Biochemist: This site mixes exposed strand backbone, aromatic side chains and an acidic loop, so a binder has to deal with hydrogen bonds, greasy surface and charge all at once. The target is a glyoxalase/fosfomycin resistance/dioxygenase domain-containing protein.

Its sequence is: MERTLMQVYVKGSAEAVELYQKAFNTTLGYNVVHEDGTFYHSELNVYGQIISVAERTDDADSITGNTMQFCLQFSKEETDLLKKAYDILTDNAKILFPLGPCDYTTHLADLIDKFGVRWCLFVG

The starting minibinder, 92 residues long, is: QPFQAVLTPDHKEALRALLLIRKLRSKLKKNAGDITEADLDAVDAAFAIAKDFIARFGDSEDRISKFIVNELRAAVQRNTGPFAEARERLAQ

In silico complex, binder last:
């Protein structure tokens, strides 16, 4: 085992990589760029998890399934990081649970971002 | 861009072949009846480029060549059967 990655295929990978860098206070790692600015491969270190973003090559619209999401658990002292990520990720997103309290945390959000990627953000 | 891979002409040709294989496999999955003889000839040419790259760079320690080799091996392995079946169907 060398490592594991979370592989994400999107339409608009250049914009996605920019958005995620801002949302998660990270910078672009190893990348292989196409001449049109999209990515064959990219790597973002999201709080210790490498998320790989690559351009989806077919012409179909993106489909968000019902079996997967990225789940980011923030500590209580990191609540401002969660709020920043939420504010940035909600741009043209589908909000499934708007940022707020629930039975087990003071801060929960659940959303599908503009690229079809599903995120769960919570304090706990 | 300190982490951006620098691509040689061989890398670019191999990546274009990879994208062609993926695009035509998506077309095949969507509607096999839309696949033409020209599509299958293009895939055969892309497989030849992929296999040549793997043969020449399969032992490379270079990160970008290893990345491309791994992607091409997976693409050839996953797609050879389906496109062979598509060509048989078109011949009938």
């Amino acid at each position: 085992m060398e490592r594991t990655l979370m592989q994400v295929y999107v339409k608009g990978s250049a914009e996605a990589v920019e958005l995620y860098q801002k949302a998660f206070n990270t910078t672009l790692g190893y990348n292989v760029v196409h001449e049109d600015g999209t990515f064959y491969h990219s790597e973002l270190n999201v709080y210790g998890q490498i998320i790989s973003v690559a351009e989806r090559t077919d012409d179909a619209d993106s489909i968000t399934g019902n079996t997967m999401q990225f789940c980011l658990q923030f500590s209580k002292e990191e609540t401002d990081l969660l709020k920043k990520a939420y504010d940035i990720l909600t741009d043209n997103a589908k909000i499934l649970f708007p940022l707020g309290p629930c039975d087990y945390t003071t801060h929960l959000a659940d959303l599908i971002d503009k690229f079809g990627v599903r995120w769960c953000l919570f304090v706990g | 861009q300190p982490f951006q891979a620098v691509l040689t002409p061989d890398h670019k040709e191999a990546l274009r072949a990879l994208l062609l294989i993926r695009k035509l496999r998506s077309k095949l999955k969507k509607n096999a009846g839309d696949i033409t003889e020209a599509d299958l000839d293009a895939v055969d040419a892309a497989f030849a480029i992929a296999k040549d790259f793997i043969a020449r760079f399969g032992d490379s320690e270079d990160r970008i060549s290893k990345f491309i080799v791994n992607e091409l091996r997976a693409a050839v392995q996953r797609n050879t059967g389906p496109f062979a079946e598509a060509r048989e169907r078109l011949a009938q």

What kind of evidence do we have?

Structural biologist: Every structure and outcome here is predicted by a model, and no binding has been measured. Each step mutates the binder and is compared with the parent, the best design up to that point.

Biochemist: Take F3N, in the binder's N-terminal loop. F3 rests on target G29 and shares a backbone hydrogen bond with target N31. What happens?

Structural biologist: Computed binding goes up, and this becomes the parent. N3 keeps both contacts and adds a hydrogen bond to the backbone of target L28. A small amide probably suits this exposed backbone better than a ring does.

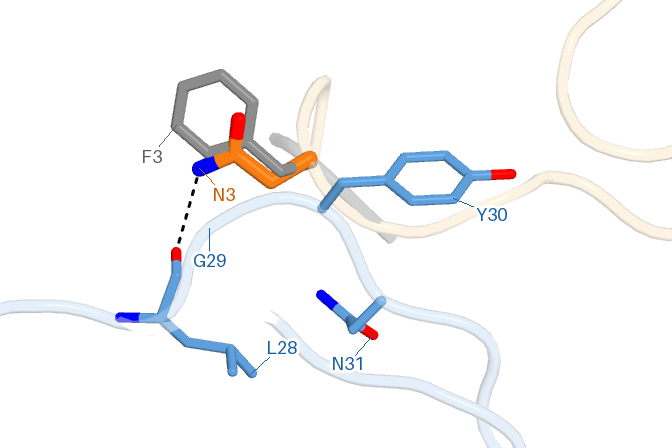
F3N beside target L28, G29, Y30 and N31, with the old side chain gray, the new one orange and target residues blue. Here and below, any dashes link polar atoms that lie close in one sampled model; the text follows the consensus of the predictions, so the two can differ.

Biochemist: In binder helix 3, R63 lies against target Y30 and forms a salt bridge with target E43, though it is also near the target's positive R3. What does R63E do?

Structural biologist: The modelled interaction gets weaker, so R63 stays. E63 only grazes Y30 and the salt bridge is gone. Placing a negative charge near E43 may cost more than relieving the repulsion from R3 saves.

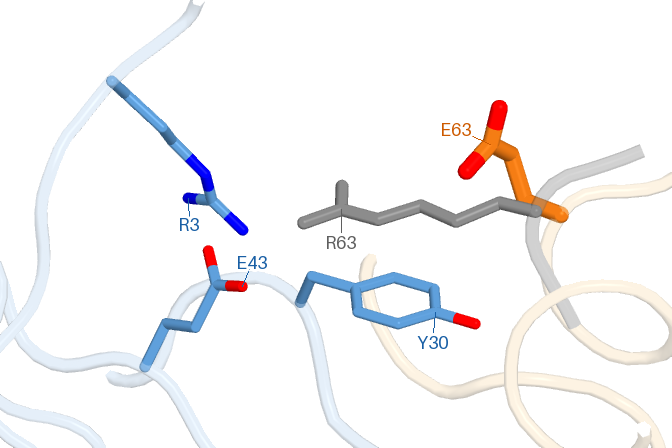
R63E with target R3, Y30 and E43.

Biochemist: And L15Y, in binder helix 1, where the leucine sits against target Y40?

Structural biologist: Predicted binding is greatly reduced, and the leucine is kept. The model cannot place this binder reliably, so there are no new contacts to read. Tyrosine may simply be too large for the space.

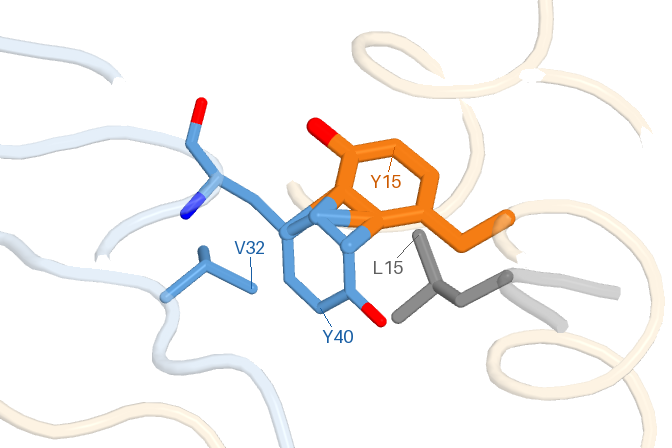
L15Y with target V32 and Y40.

Biochemist: Suppose L19I accompanies R63E. In the parent, L19 on helix 1 touches target H34, while R63 meets target Y30 and E43.

Structural biologist: The pair is predicted to be harmful and is dropped. I19 contacts target Y40 and T57 instead, and E63 touches Y30 without the salt bridge. R63E is unfavorable alone, so I cannot say that L19I adds any harm.

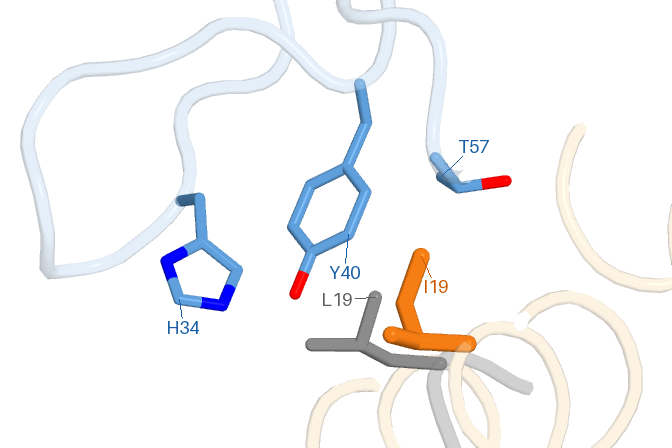
L19I with target H34, Y40 and T57.

Biochemist: What about N3Y with R63L? N3 engages target L28, G29 and N31, and R63 still has Y30 and E43.

Structural biologist: Computed binding goes down sharply, and the parent stands. No dependable bound arrangement emerges. Losing both the amide's hydrogen bond and the salt bridge could be responsible, but this step does not separate them.

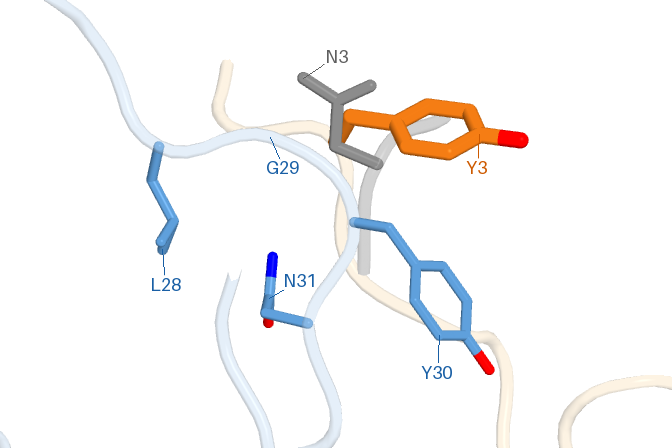
N3Y with target L28, G29, Y30 and N31.

Biochemist: I64, on binder helix 3, leans on target V32. How does I64M fare?

Structural biologist: Predicted binding is reduced, so it is not kept. M64 still reaches V32, and binder R16 gains a salt bridge to target E35, but binder F67 loses its contact with V32. The longer side chain may disturb the neighboring packing.

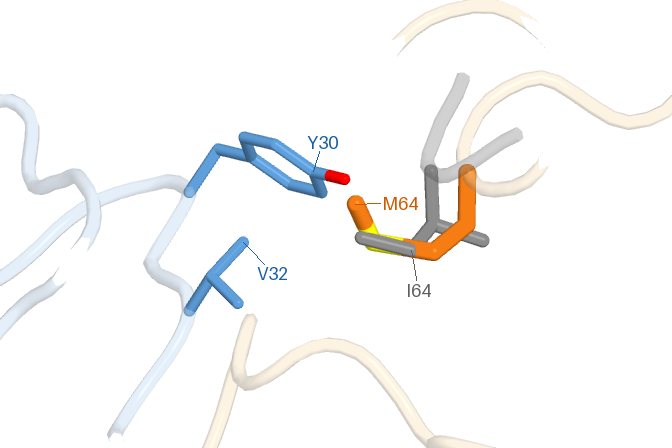
I64M with target Y30 and V32.

Biochemist: Q1N and E71D come together, at the binder's N terminus and in helix 3. Neither original residue has a consistent target contact. What is the result?

Structural biologist: The modelled interaction gets stronger, and both enter the parent. N1 merely brushes target L28, G29 and N31, whereas D71 lies against target Y40 and hydrogen-bonds to it. Binder L7 gains contact with target V32 as I64 and F67 lose it, and binder R16 pairs with target E35. The shorter acid plausibly positions its carboxylate well for Y40, though neither mutation is tested alone.

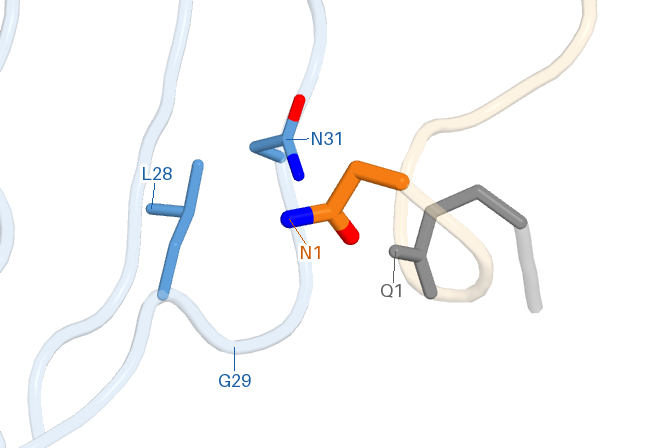
Q1N with target L28, G29 and N31.

Biochemist: R22, on binder helix 1, rests against target T57. What comes of R22S?

Structural biologist: Predicted binding is essentially unchanged, and the parent keeps arginine. S22 hydrogen-bonds to T57, so one kind of contact seems to substitute for another.

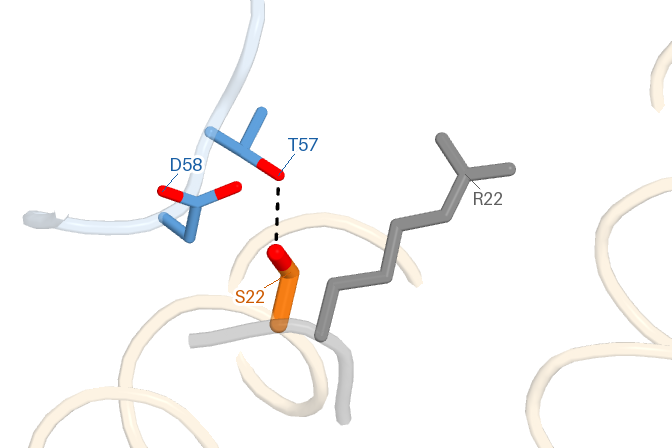
R22S with target T57 and D58.

Biochemist: Now consider N1Q with N3Y. Binder N1 skims target L28, G29 and N31, while N3 touches G29 and hydrogen-bonds to the other two.

Structural biologist: Computed binding goes down, so both asparagines remain. Q1 makes only glancing contact. Y3 keeps G29 and the backbone bond to N31 but lacks the bond to L28, just as the starting phenylalanine does. That points toward position 3, without clearing position 1.

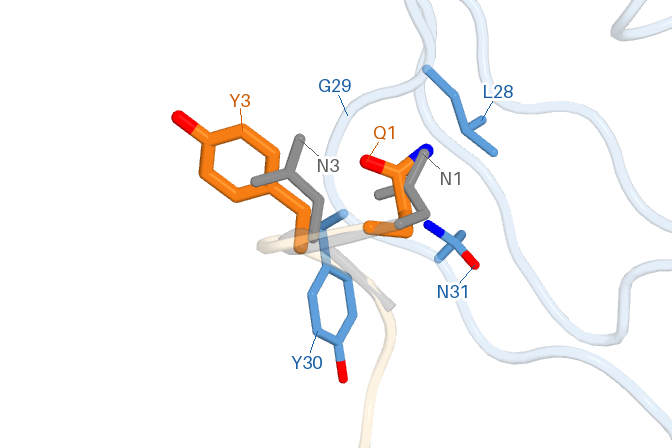
N3Y and N1Q with target L28, G29, Y30 and N31.

Biochemist: Farther along that binder loop, L7 contacts target V32. What does L7F give?

Structural biologist: It is predicted to be very harmful, and leucine stays. F7 reaches both V32 and target Y40, and binder R22 and I64 also gain contacts. However, binder R16 loses target E35, and binder L19 loses target H34. I suspect the ring nudges helix 1 out of position, so touching more of the target locally need not help.

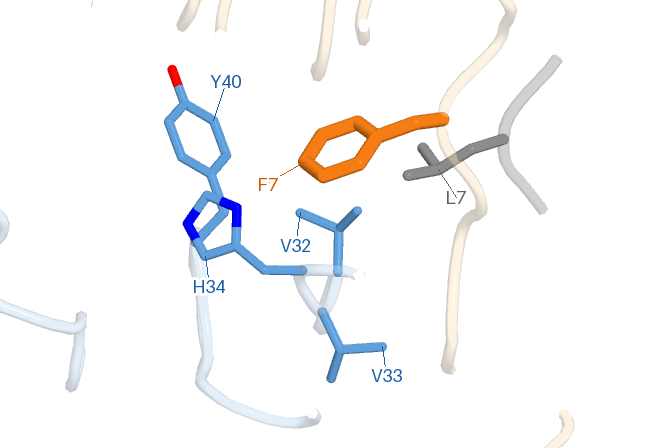
L7F with target V32, V33, H34 and Y40.

Biochemist: And D71Y, replacing the binder aspartate that touches and hydrogen-bonds to target Y40?

Structural biologist: The modelled interaction gets much weaker, so D71 is retained. Y71 bonds to target Q7 instead of Y40. Contacts along helix 1 also rearrange, with binder S26 losing its bond to the backbone of target D59. Given that glutamate makes no lasting contact here either, a short polar side chain seems to fit Y40 best.

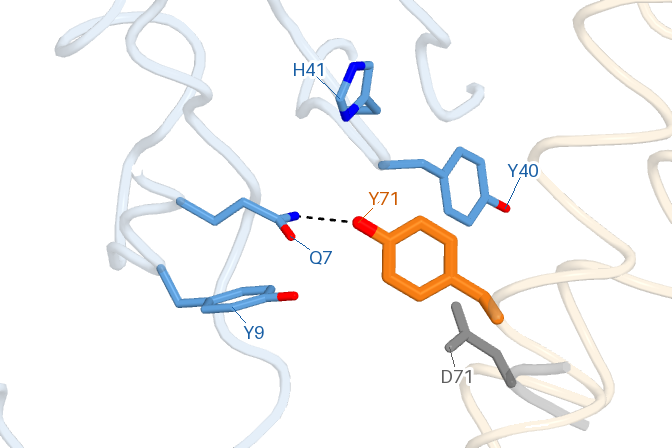
D71Y with target Q7, Y9, Y40 and H41.

Biochemist: A5, in the binder's loop, sits on target Y30 and pairs its backbone with target N31. How about A5S?

Structural biologist: Predicted binding is reduced, and alanine stays. S5 preserves the backbone pairing but trades packing against Y30 for a hydrogen bond to it. That bond may not repay the cost of stripping water from the hydroxyl.

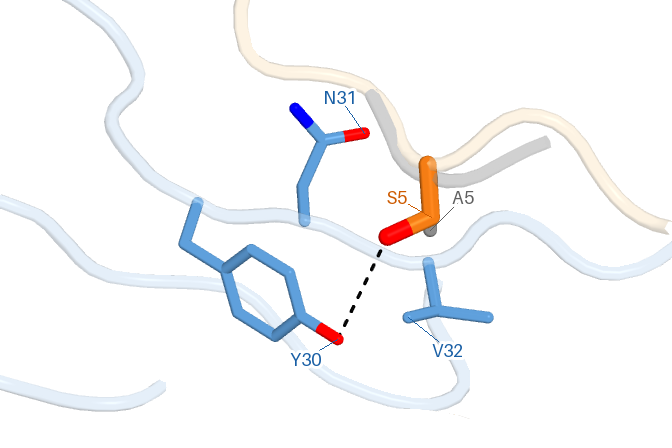
A5S with target Y30, N31 and V32.

Biochemist: Take Q4Y with S26T. Binder Q4 hydrogen-bonds to target N31 and lies across N31 and V33. S26, on helix 1, touches target D58 and bonds to the backbone of D59.

Structural biologist: Computed binding goes down steeply, and neither is adopted. Y4 hardly reaches N31, and T26 touches D59 without the hydrogen bond. Both bulkier residues give up polar contacts, so either or both could be responsible.

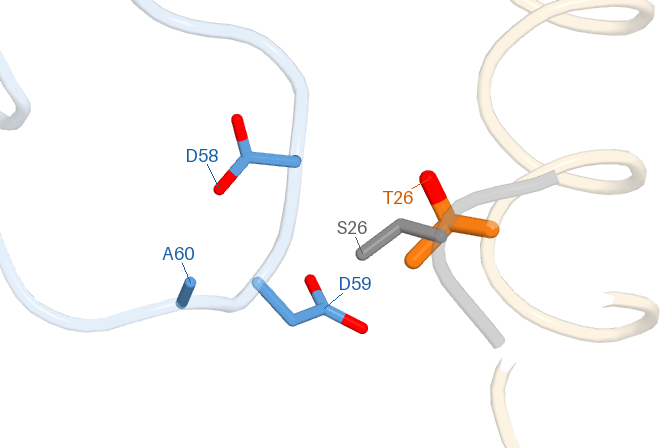
S26T with target D58, D59 and A60.

Biochemist: In the current parent, binder I64 only brushes target Y30. What happens with I64P?

Structural biologist: This mutation is predicted to be helpful and joins the parent. P64 is just as marginal a contact, although binder F67 now settles against Y30. Proline restricts the backbone and might adjust how helix 3 sits, but its own contacts do not explain the gain.

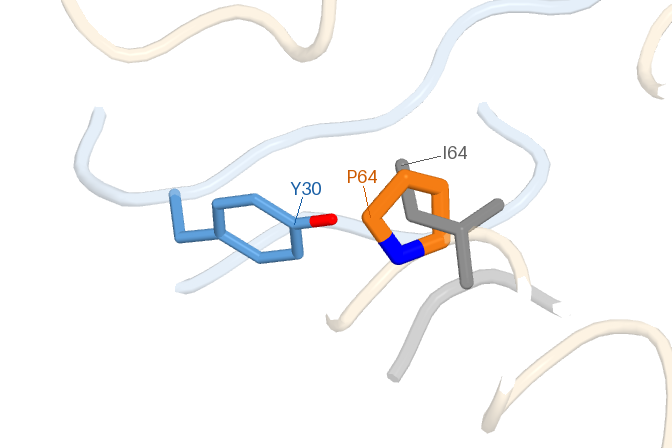
I64P with target Y30.

Biochemist: What of Q4R, at the binder glutamine that bonds to target N31 and covers N31 and V33?

Structural biologist: It is predicted to be harmless, with no clear advantage, so Q4 stays. R4 makes the same contacts, and binder N1 picks up a hydrogen bond to N31. A flexible chain with a polar tip appears sufficient, whether charged or neutral.

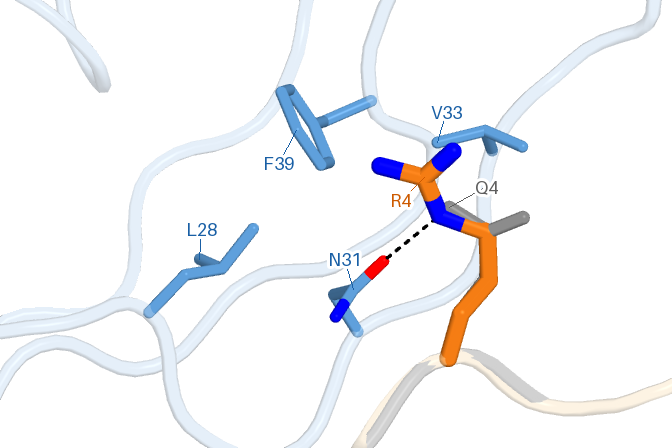
Q4R with target L28, N31, V33 and F39.

Biochemist: R63T and F67M both alter helix 3. R63 contacts target Y30 and E43, near target R3. F67 touches target Y30, Y40 and H41, with a backbone hydrogen bond to Y40. How do they do?

Structural biologist: Predicted binding is improved, and both are carried forward. T63 keeps Y30, shedding the salt bridge along with the unfavorable approach to R3. M67 gives up Y30 but retains the Y40 and H41 contacts. A neutral residue between opposite target charges may help, as may methionine's flexibility, but the credit cannot be divided. The E43 salt bridge is evidently dispensable in this setting.

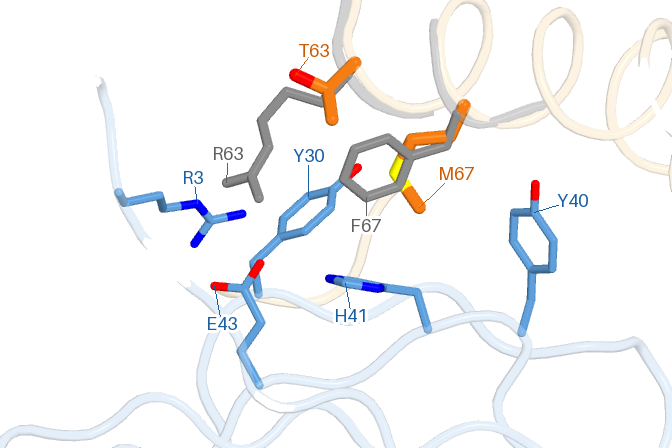
F67M and R63T with target R3, Y30, Y40, H41 and E43.

Biochemist: What about K12R with M67S? K12, on binder helix 1, scarcely meets target E35, while M67 lies against target Y40 and H41.

Structural biologist: The modelled interaction gets far weaker, and the parent stands. The binder's placement is too uncertain to assign contacts. Serine probably leaves a gap beside the two rings, though K12R could contribute.

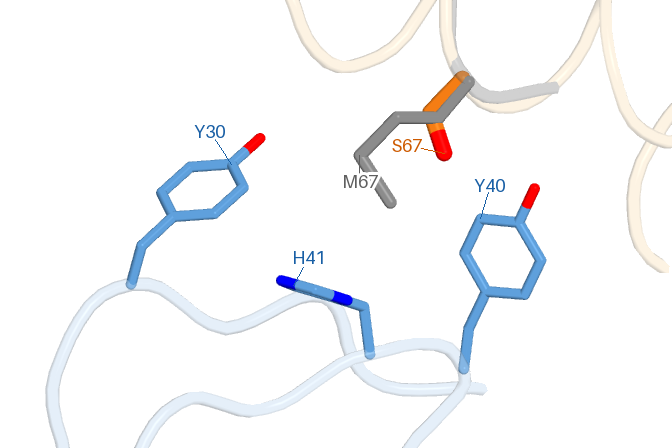
M67S, with the variant laid onto the parent's pose, beside target Y30, Y40 and H41.

Biochemist: And Q4Y with L19S? Binder Q4 engages target N31 and V33, and L19 now touches target H34 and T57.

Structural biologist: Together they are predicted to be strongly harmful, so neither is kept. Y4 again only grazes N31, and S19 keeps T57 but loses H34. Binder K12 gains contact with target E35, but hydrogen bonds from binder N3 to target L28 and from binder S26 to target D59 disappear. Q4Y is suspect because it appears in two large predicted losses, though never alone.

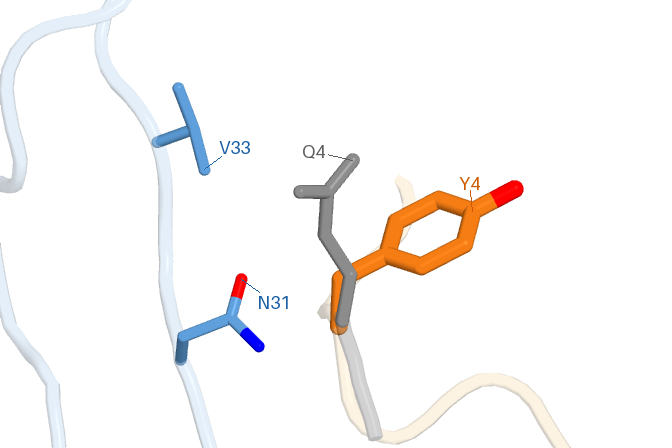
Q4Y with target N31 and V33.

Biochemist: Which design comes out best overall?

Structural biologist: The one carrying Q1N, F3N, R63T, I64P, F67M and E71D. Its predicted binding is greatly improved over the start, and its interface is modelled with confidence.

Its sequence is: NPNQAVLTPDHKEALRALLLIRKLRSKLKKNAGDITEADLDAVDAAFAIAKDFIARFGDSEDTPSKMIVNDLRAAVQRNTGPFAEARERLAQ

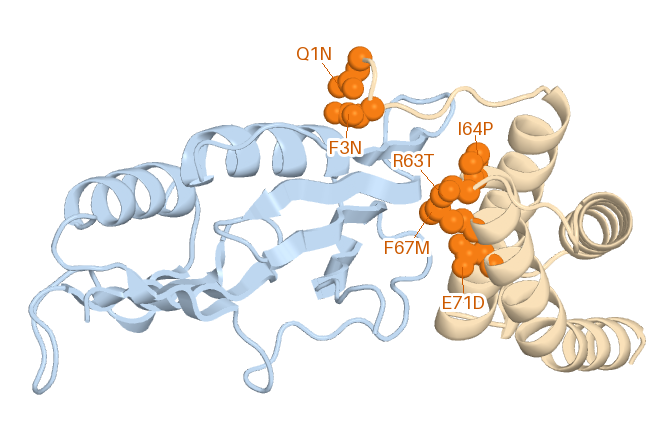
The whole final complex, with the target pale blue, the binder pale orange and side chains that differ from the start as orange spheres.

Biochemist: So what does this target want from a binder?

Structural biologist: Along the target's L28 to V33 stretch, the predictions favor a loop that pairs its backbone with N31 through binder positions 3 and 5. They prefer asparagine at 3, a flexible polar residue such as glutamine or arginine at 4, alanine at 5 and leucine at 7.

Around target H34, Y40 and H41, they favor moderately sized hydrophobic side chains, as in binder L15, L19, M67 and I68, with aspartate at 71 bonding to Y40. Near target Y30, the best design has proline at 64 and a threonine at 63 that is tested only alongside M67. Position 22 accepts arginine or serine against target T57.

Helix 1 also meets the target's acids: binder R16 pairs with E35, S26 hydrogen-bonds to D59, K29 pairs with D58 and D61, and K30 with D59, although no step isolates their contributions.

The predictions argue against aromatic rings at 7, 15 and 71, and probably at 3 and 4. They also disfavor serine at 5, glutamate at 63 and methionine at 64, and, less certainly, trimming 19 or 67 down to serine.